User: What surface does this minibinder cover on its target, a tetratricopeptide repeat protein from Cytophagales?

Target: MNTERIKLLEKFIAEDPDDAFSRYALALELSNDDPNKAVTILLALIKDNPQYVPTYYQVGLLLLDQNRLEEAKIILEQGIKTARLQNEHKAATELKQLFEELD

Starting binder: MTEEEREVFELIEELAEEILENAKSVNELMKELASLFVDVIMTSGVDPKVIRKYYEKLSKKLKRRYEARPN

Co-folded model of the target and the binder:
């Protein structure tokens, strides 16, 4: 865990809460050492910016790692739909592949 | 554009091209791009707001290029 990178990203988020890049990057920094906080950040990002497709894969992966399969399924289904609507078909395929691992 | 900004953007472009070339998934592409931009912000003298604005444009462009790649 790199506290200097985390502090920087927290500053960016405080200055501009709509910055999906900073929120996504912060969750990535925390994913190994504080996965519960990473999930909280990514779920809030989905609520505030449902069109930011990278969020869905990362939170789905973290939920799967925590054996939170029903939550992961719901998030990944939303991500697949969103990616398809934005013509991000490779992203949609990758989300669907992860979704299929839940069965 | 300052000379420092040009040098930083040229480095980002070079590293981002390598990331795109080696990416095996959109998720890998985006994670590597996020890590690169945070690294650059932490190590350069360029205003983080300038780098972040550049990242918004570059990340969209690279996502589209990845989506358009032959399988």
């Amino acid at each position: 865990m790199n506290t200097e990178r985390i502090k920087l990203l927290e500053k960016f988020i405080a200055e501009d809460p709509d910055d999906a890049f900073s929120r996504y990057a912060l969750a990535l920094e925390l994913s190994n050492d504080d996965p519960n906080k990473a999930v909280t950040i990514l779920l809030a990002l989905i609520k505030d910016n449902p069109q930011y497709v990278p969020t869905y894969y990362q939170v789905g992966l973290l939920l799967l790692d925590q054996n939170r399969l029903e939550e992961a399924k719901i998030i990944l289904e939303q991500g697949i739909k969103t990616a398809r609507l934005q013509n991000e078909h490779k992203a949609a395929t990758e989300l669907k592949q992860l979704f299929e691992e839940l069965d | 554009m300052t000379e420092e900004e040009r040098e930083v953007f040229e480095l980002i472009e070079e590293l981002a091209e390598e990331i795109l070339e080696n990416a095996k998934s959109v998720n890998e592409l985006m994670k590597e791009l996020a890590s690169l931009f945070v690294d650059v912000i932490m190590t350069s003298g360029v205003d983080p707001k300038v780098i972040r604005k550049y990242y918004e444009k570059l990340s969209k462009k690279l996502k589209r290029r990845y989506e358009a790649r032959p399988n």

Expert: It covers a mostly helical face, using chiefly its second and third helices. The target offers a hydrophobic patch that includes Leu8, Phe12, Phe21, Tyr24 and Leu28, along with charged groups at Arg5, Asp19, Glu88, Lys90 and Glu94. All structures and binding effects described here are computed, not measured.

User: The starting design is our baseline. What does V26S do to it?

Expert: Binder Val26, in the second helix, rests against target Lys90, Ala91 and Glu94, and its backbone hydrogen-bonds to Glu94. The change is computed to be favorable and enters the baseline. Serine gives up the Lys90 contact, keeps the others and adds a side-chain hydrogen bond to Glu94. A hydroxyl probably suits that carboxylate better than valine's methyl groups do.

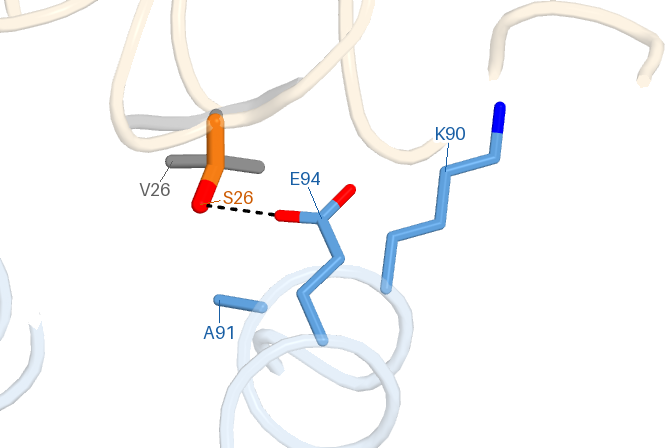
V26S beside target Lys90, Ala91 and Glu94, with the old side chain gray, the new one orange and target residues blue. Here and below, any dashes link polar atoms that lie close in one sampled model; only those that persist from model to model count as bonds in the text.

User: What about S35W?

Expert: Binder Ser35, farther along that helix, hydrogen-bonds to target Arg5. The variant ranks about the same, so serine stays. Tryptophan lies against Arg5 and bonds to it through the backbone, perhaps trading one interaction for a comparable one.

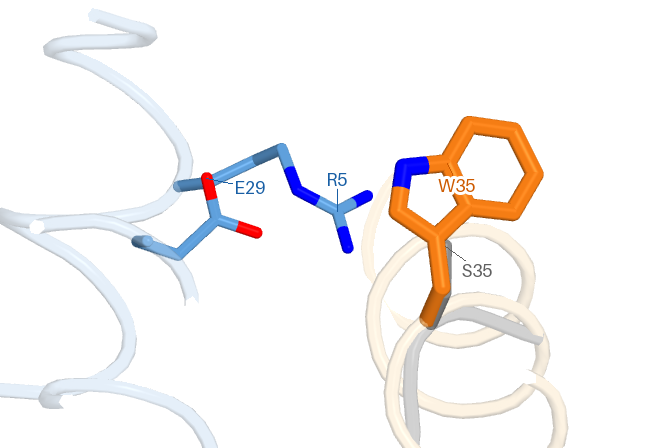
S35W with target Arg5 and Glu29.

User: How does K24G fare?

Expert: Binder Lys24 sits in a loop and only grazes target Glu94. The score hardly moves, and the baseline holds. Glycine is just as marginal a contact, suggesting that the lysine side chain contributes little.

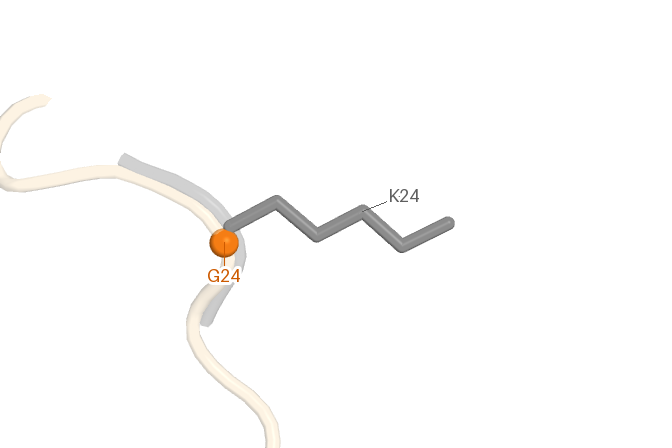
K24G, with no target residue near enough to show.

User: And E67Y?

Expert: Binder Glu67, in the third helix, nestles against target Glu88, His89 and Lys90 and hydrogen-bonds to the backbone of His89, Lys90 and Ala91. This step ranks worse and is dropped. Tyrosine touches Glu88 and Lys90 and hydrogen-bonds to Glu88, but the backbone bonds vanish. Their loss likely outweighs new contacts elsewhere, of binder Ala34 with target Ala25 and binder Phe37 with target Phe12.

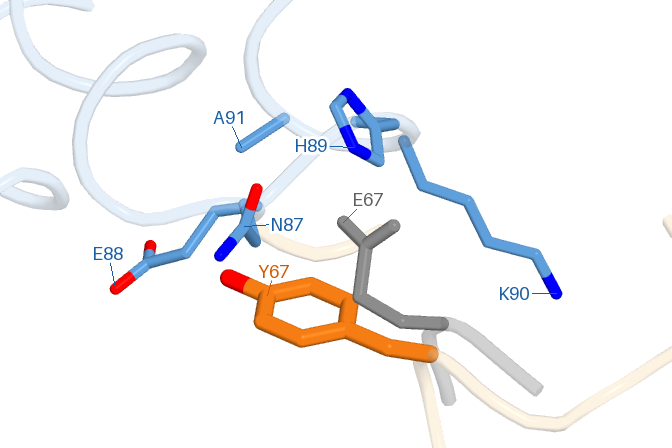
E67Y with the target stretch from Asn87 to Ala91.

User: What happens with M42W?

Expert: Binder Met42, late in the second helix, lies across target Glu4, Arg5 and Leu8. Tryptophan is inferior by the score, so methionine remains. The ring reaches Glu4 and Leu8 but loses Arg5, perhaps because it cannot follow the surface as a flexible chain can.

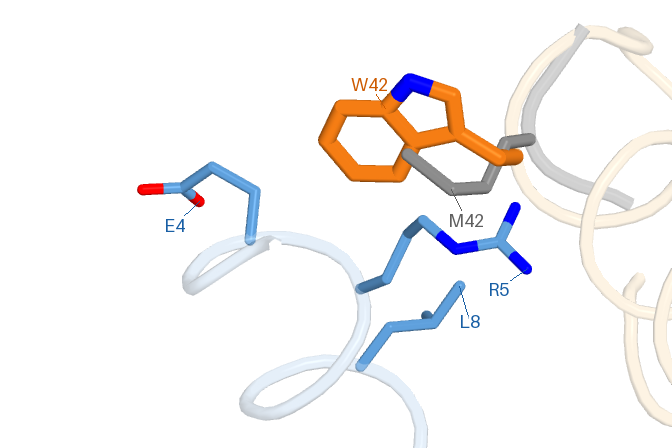
M42W with target Glu4, Arg5 and Leu8.

User: What does N27F do?

Expert: Binder Asn27, in the second helix, touches target Tyr57. The change is computed to be neutral and is not kept. Phenylalanine spreads over target Val53, Pro54, Tyr57, Ala91, Glu94 and Leu95. Meanwhile, binder Ser25 meets target Glu94, and binder Met30 leaves target Tyr24. The contacts do not explain why the wider footprint brings no gain.

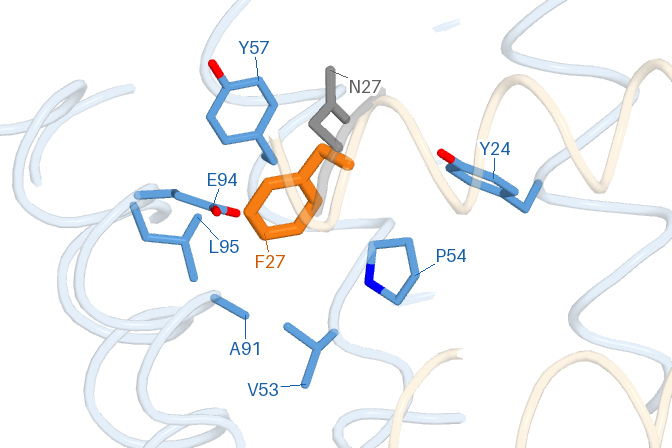
N27F among target Tyr24, Val53, Pro54, Tyr57, Ala91, Glu94 and Leu95.

User: How about F37L?

Expert: Binder Phe37, in the second helix, leans on target Phe21. The ranking is essentially unchanged, and phenylalanine stays. Leucine also reaches Phe21, while binder Ala34 picks up target Ala25. Hydrophobic contact seems sufficient here, with or without a ring.

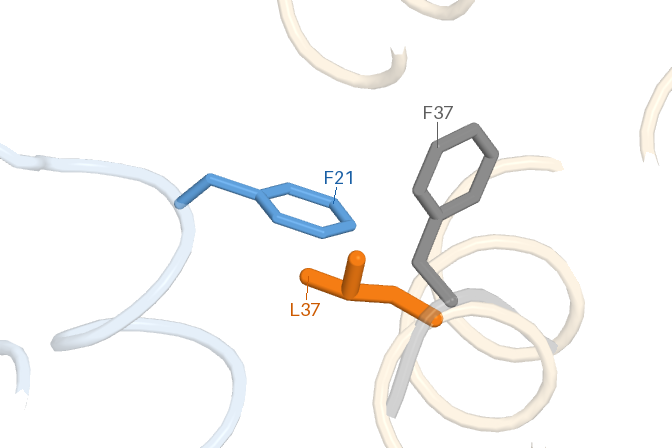
F37L beside target Phe21.

User: What comes of K24N?

Expert: The binder's loop residue Lys24 merely brushes target Glu94. This step is about level with the baseline, which stands. Asparagine makes no lasting target contact, consistent with a peripheral position.

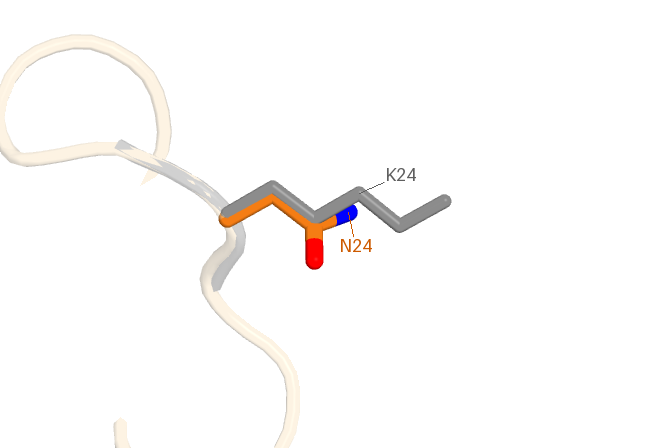
K24N, with no target residue close enough to draw.

User: And K31V?

Expert: Binder Lys31, in the second helix, lies against target Leu28. Neither version is clearly superior by the score, so lysine is retained. Valine preserves the contact, which probably relies on hydrocarbon that either side chain can supply.

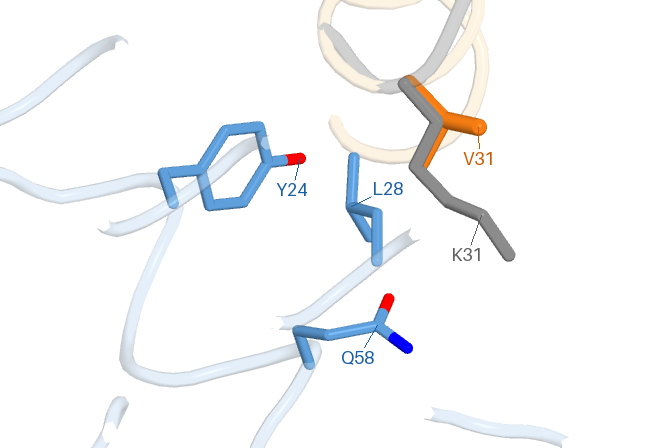
K31V with target Tyr24, Leu28 and Gln58.

User: What is the effect of R69Q?

Expert: Binder Arg69, in the terminal loop, makes a backbone hydrogen bond to target Lys90, with their positive charges close together. The change is computed to make little difference and is left out. Glutamine keeps the bond and removes the pairing of like charges, so any repulsion was probably mild.

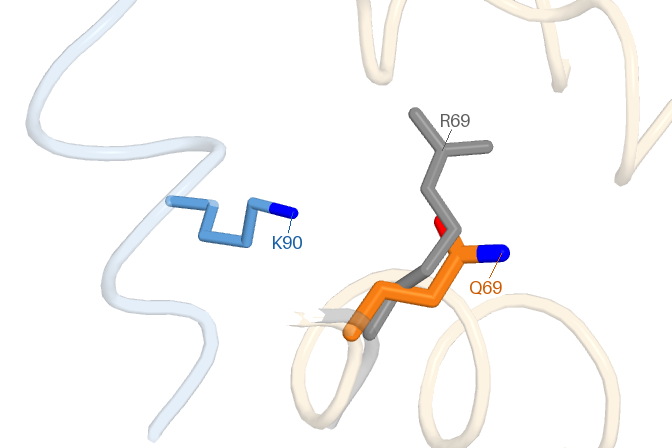
R69Q beside target Lys90.

User: How does N27P turn out?

Expert: Binder Asn27 still rests on target Tyr57. Proline ranks about equally, leaving the baseline as it is. It maintains the Tyr57 contact. Although proline often disrupts helices, it may be tolerated this near the start of one, where its missing amide hydrogen matters less.

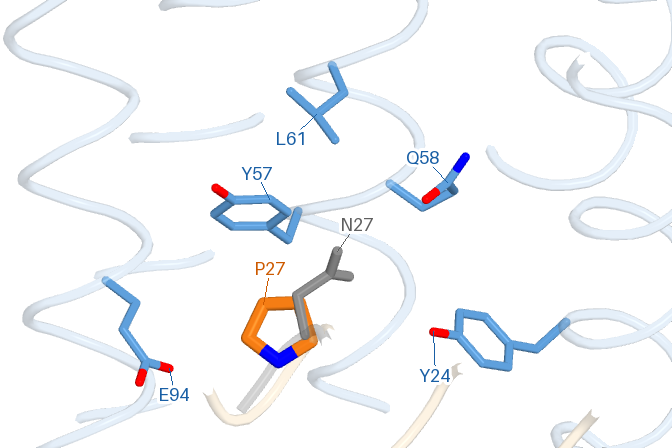
N27P with target Tyr24, Tyr57, Gln58, Leu61 and Glu94.

User: What about A34W?

Expert: Binder Ala34, midway along the second helix, touches target Tyr24. The change is computed to be strongly unfavorable and is discarded. Tryptophan contacts target Arg5, Phe21, Ala25, Leu28 and Glu29 instead. Binder Met30 also loses target Tyr24, and binder Val38 loses target Leu9. The indole is probably too bulky to let the helix settle against this face.

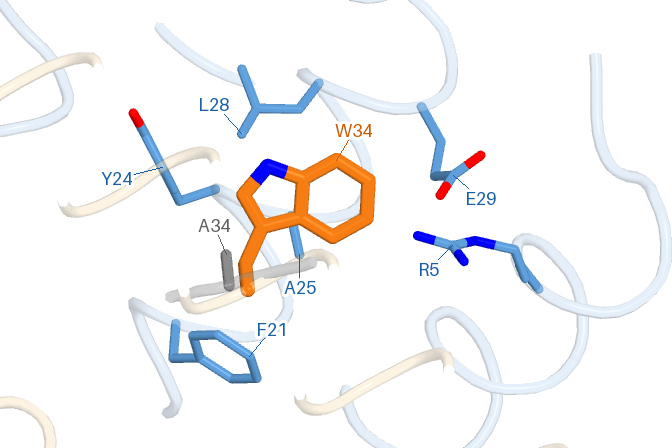
A34W among target Arg5, Phe21, Tyr24, Ala25, Leu28 and Glu29.

User: And A34T?

Expert: The starting point is again binder Ala34 against target Tyr24. Threonine ranks better and joins V26S in the baseline. It keeps Tyr24 and adds target Phe21, Ala25 and Leu28. Binder Val38 and Ile41 now reach target Phe21, and binder Tyr55 hydrogen-bonds to target Tyr52. A modest increase in size plausibly fills the space without crowding it.

Binder Met30, Val38 and Ile41 lose target Tyr24, Leu9 and Leu8, respectively. The Tyr24 and Leu9 losses also occur with tryptophan, so they alone are unlikely to explain its result.

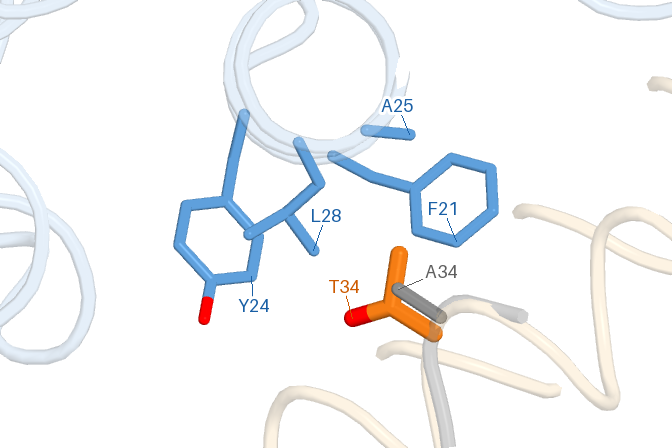
A34T with target Phe21, Tyr24, Ala25 and Leu28.

User: What does K31V do on this baseline?

Expert: Binder Lys31 touches target Leu28, now shared with binder Thr34. Once more the ranking barely shifts, and lysine stays. Valine holds the same contact, so the positive charge appears dispensable in this setting too.

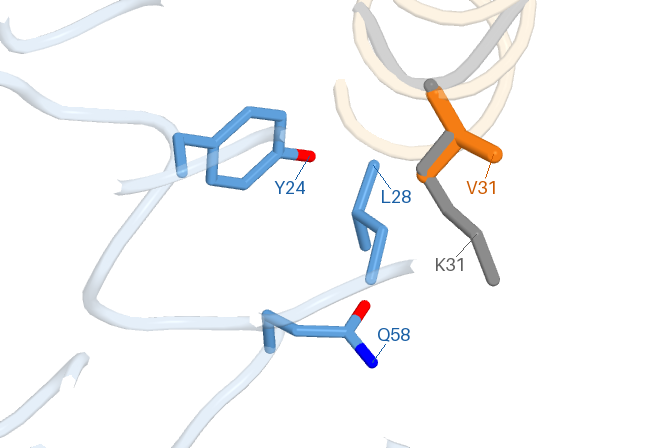
K31V near target Tyr24, Leu28 and Gln58.

User: How does E17Q fare?

Expert: Binder Glu17, in the first helix, has no persistent contact with the target. The step is neutral by the score and is not carried forward. Glutamine finds no partner either, which likely explains the lack of effect.

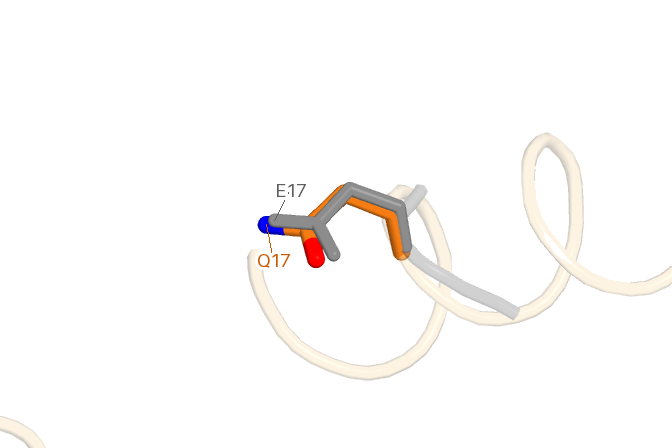
E17Q, with no target residue within drawing range.

User: What happens with E67L?

Expert: In this baseline, binder Glu67 contacts target Glu88, His89 and Lys90, hydrogen-bonding to the backbone of His89 and Lys90. Leucine is inferior by the score, so glutamate remains. Only the contact with Lys90 survives. Leucine and tyrosine both forfeit the backbone bonds, which suggests that this site favors a carboxylate able to accept hydrogen bonds from backbone amides.

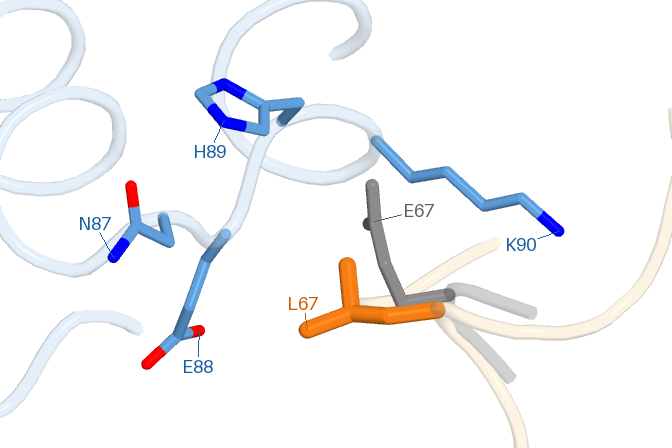
E67L with target Asn87, Glu88, His89 and Lys90.

User: How about I41M?

Expert: Binder Ile41, in the second helix, sits against target Phe12 and Phe21. The variant ranks alongside the baseline and does not replace it. Methionine touches both rings, while binder Arg52 shifts its packing from target Phe12 to Asp19. Either hydrophobic shape seems to serve.

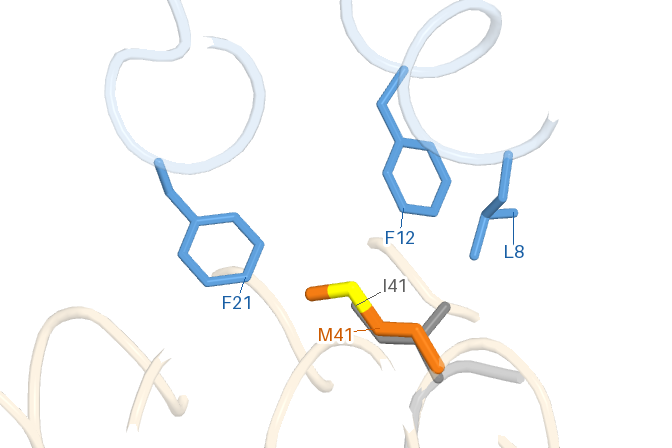
I41M with target Leu8, Phe12 and Phe21.

User: What does Y55W do?

Expert: Binder Tyr55, in the third helix, rests on target Phe21 and hydrogen-bonds to target Tyr52. The change is computed to be unfavorable, and tyrosine is kept. Tryptophan retains Phe21 but loses the Tyr52 bond. That loss, or the extra bulk, may account for the result, even though binder Glu67 regains its bond to the backbone of target Ala91.

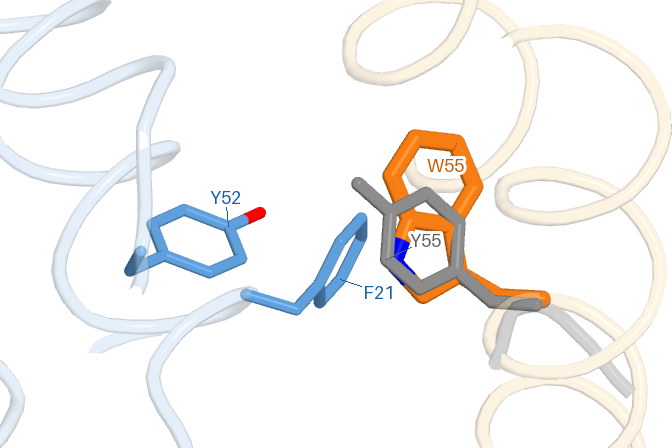
Y55W with target Phe21 and Tyr52.

User: Which design is best overall?

Expert: The one carrying V26S and A34T. It ranks far better than the start, and its interface is predicted with confidence.

Final binder: MTEEEREVFELIEELAEEILENAKSSNELMKELTSLFVDVIMTSGVDPKVIRKYYEKLSKKLKRRYEARPN

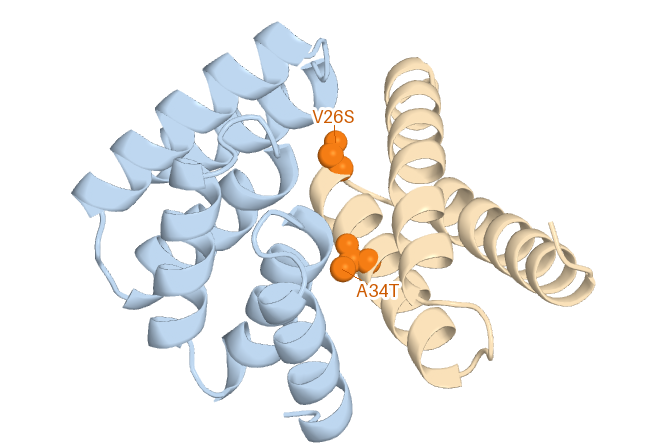
The whole final complex, with the target pale blue, the binder pale orange and the side chains changed by V26S and A34T as orange spheres.

User: What does this target want from a binder?

Expert: The predictions favor a hydrophobic center with well-placed polar groups around it. Binder Thr34, Phe37, Val38, Ile41 and Tyr55 surround target Phe21. Leucine at binder position 37 or methionine at 41 does about as well, but position 34 is selective, with threonine above alanine and tryptophan far below. Methionine is preferred to tryptophan at binder position 42, against the target's first helix.

Among polar groups, the predictions favor binder Ser26 facing target Glu94, binder Tyr55 bonding to target Tyr52, and binder Glu67 meeting the backbone of target His89 and Lys90. Modelled salt bridges also join binder Asp39, Arg52 and Lys63 to target Arg5, Asp19 and Glu88, respectively, though no step tests them.

The changes tried at binder positions 17, 24, 27, 31, 35 and 69 make little difference, even when they add contacts. For predicted binding, the things to avoid are tryptophan at binder positions 34, 42 and 55, and replacements for Glu67 that give up its hydrogen bonds to the target backbone.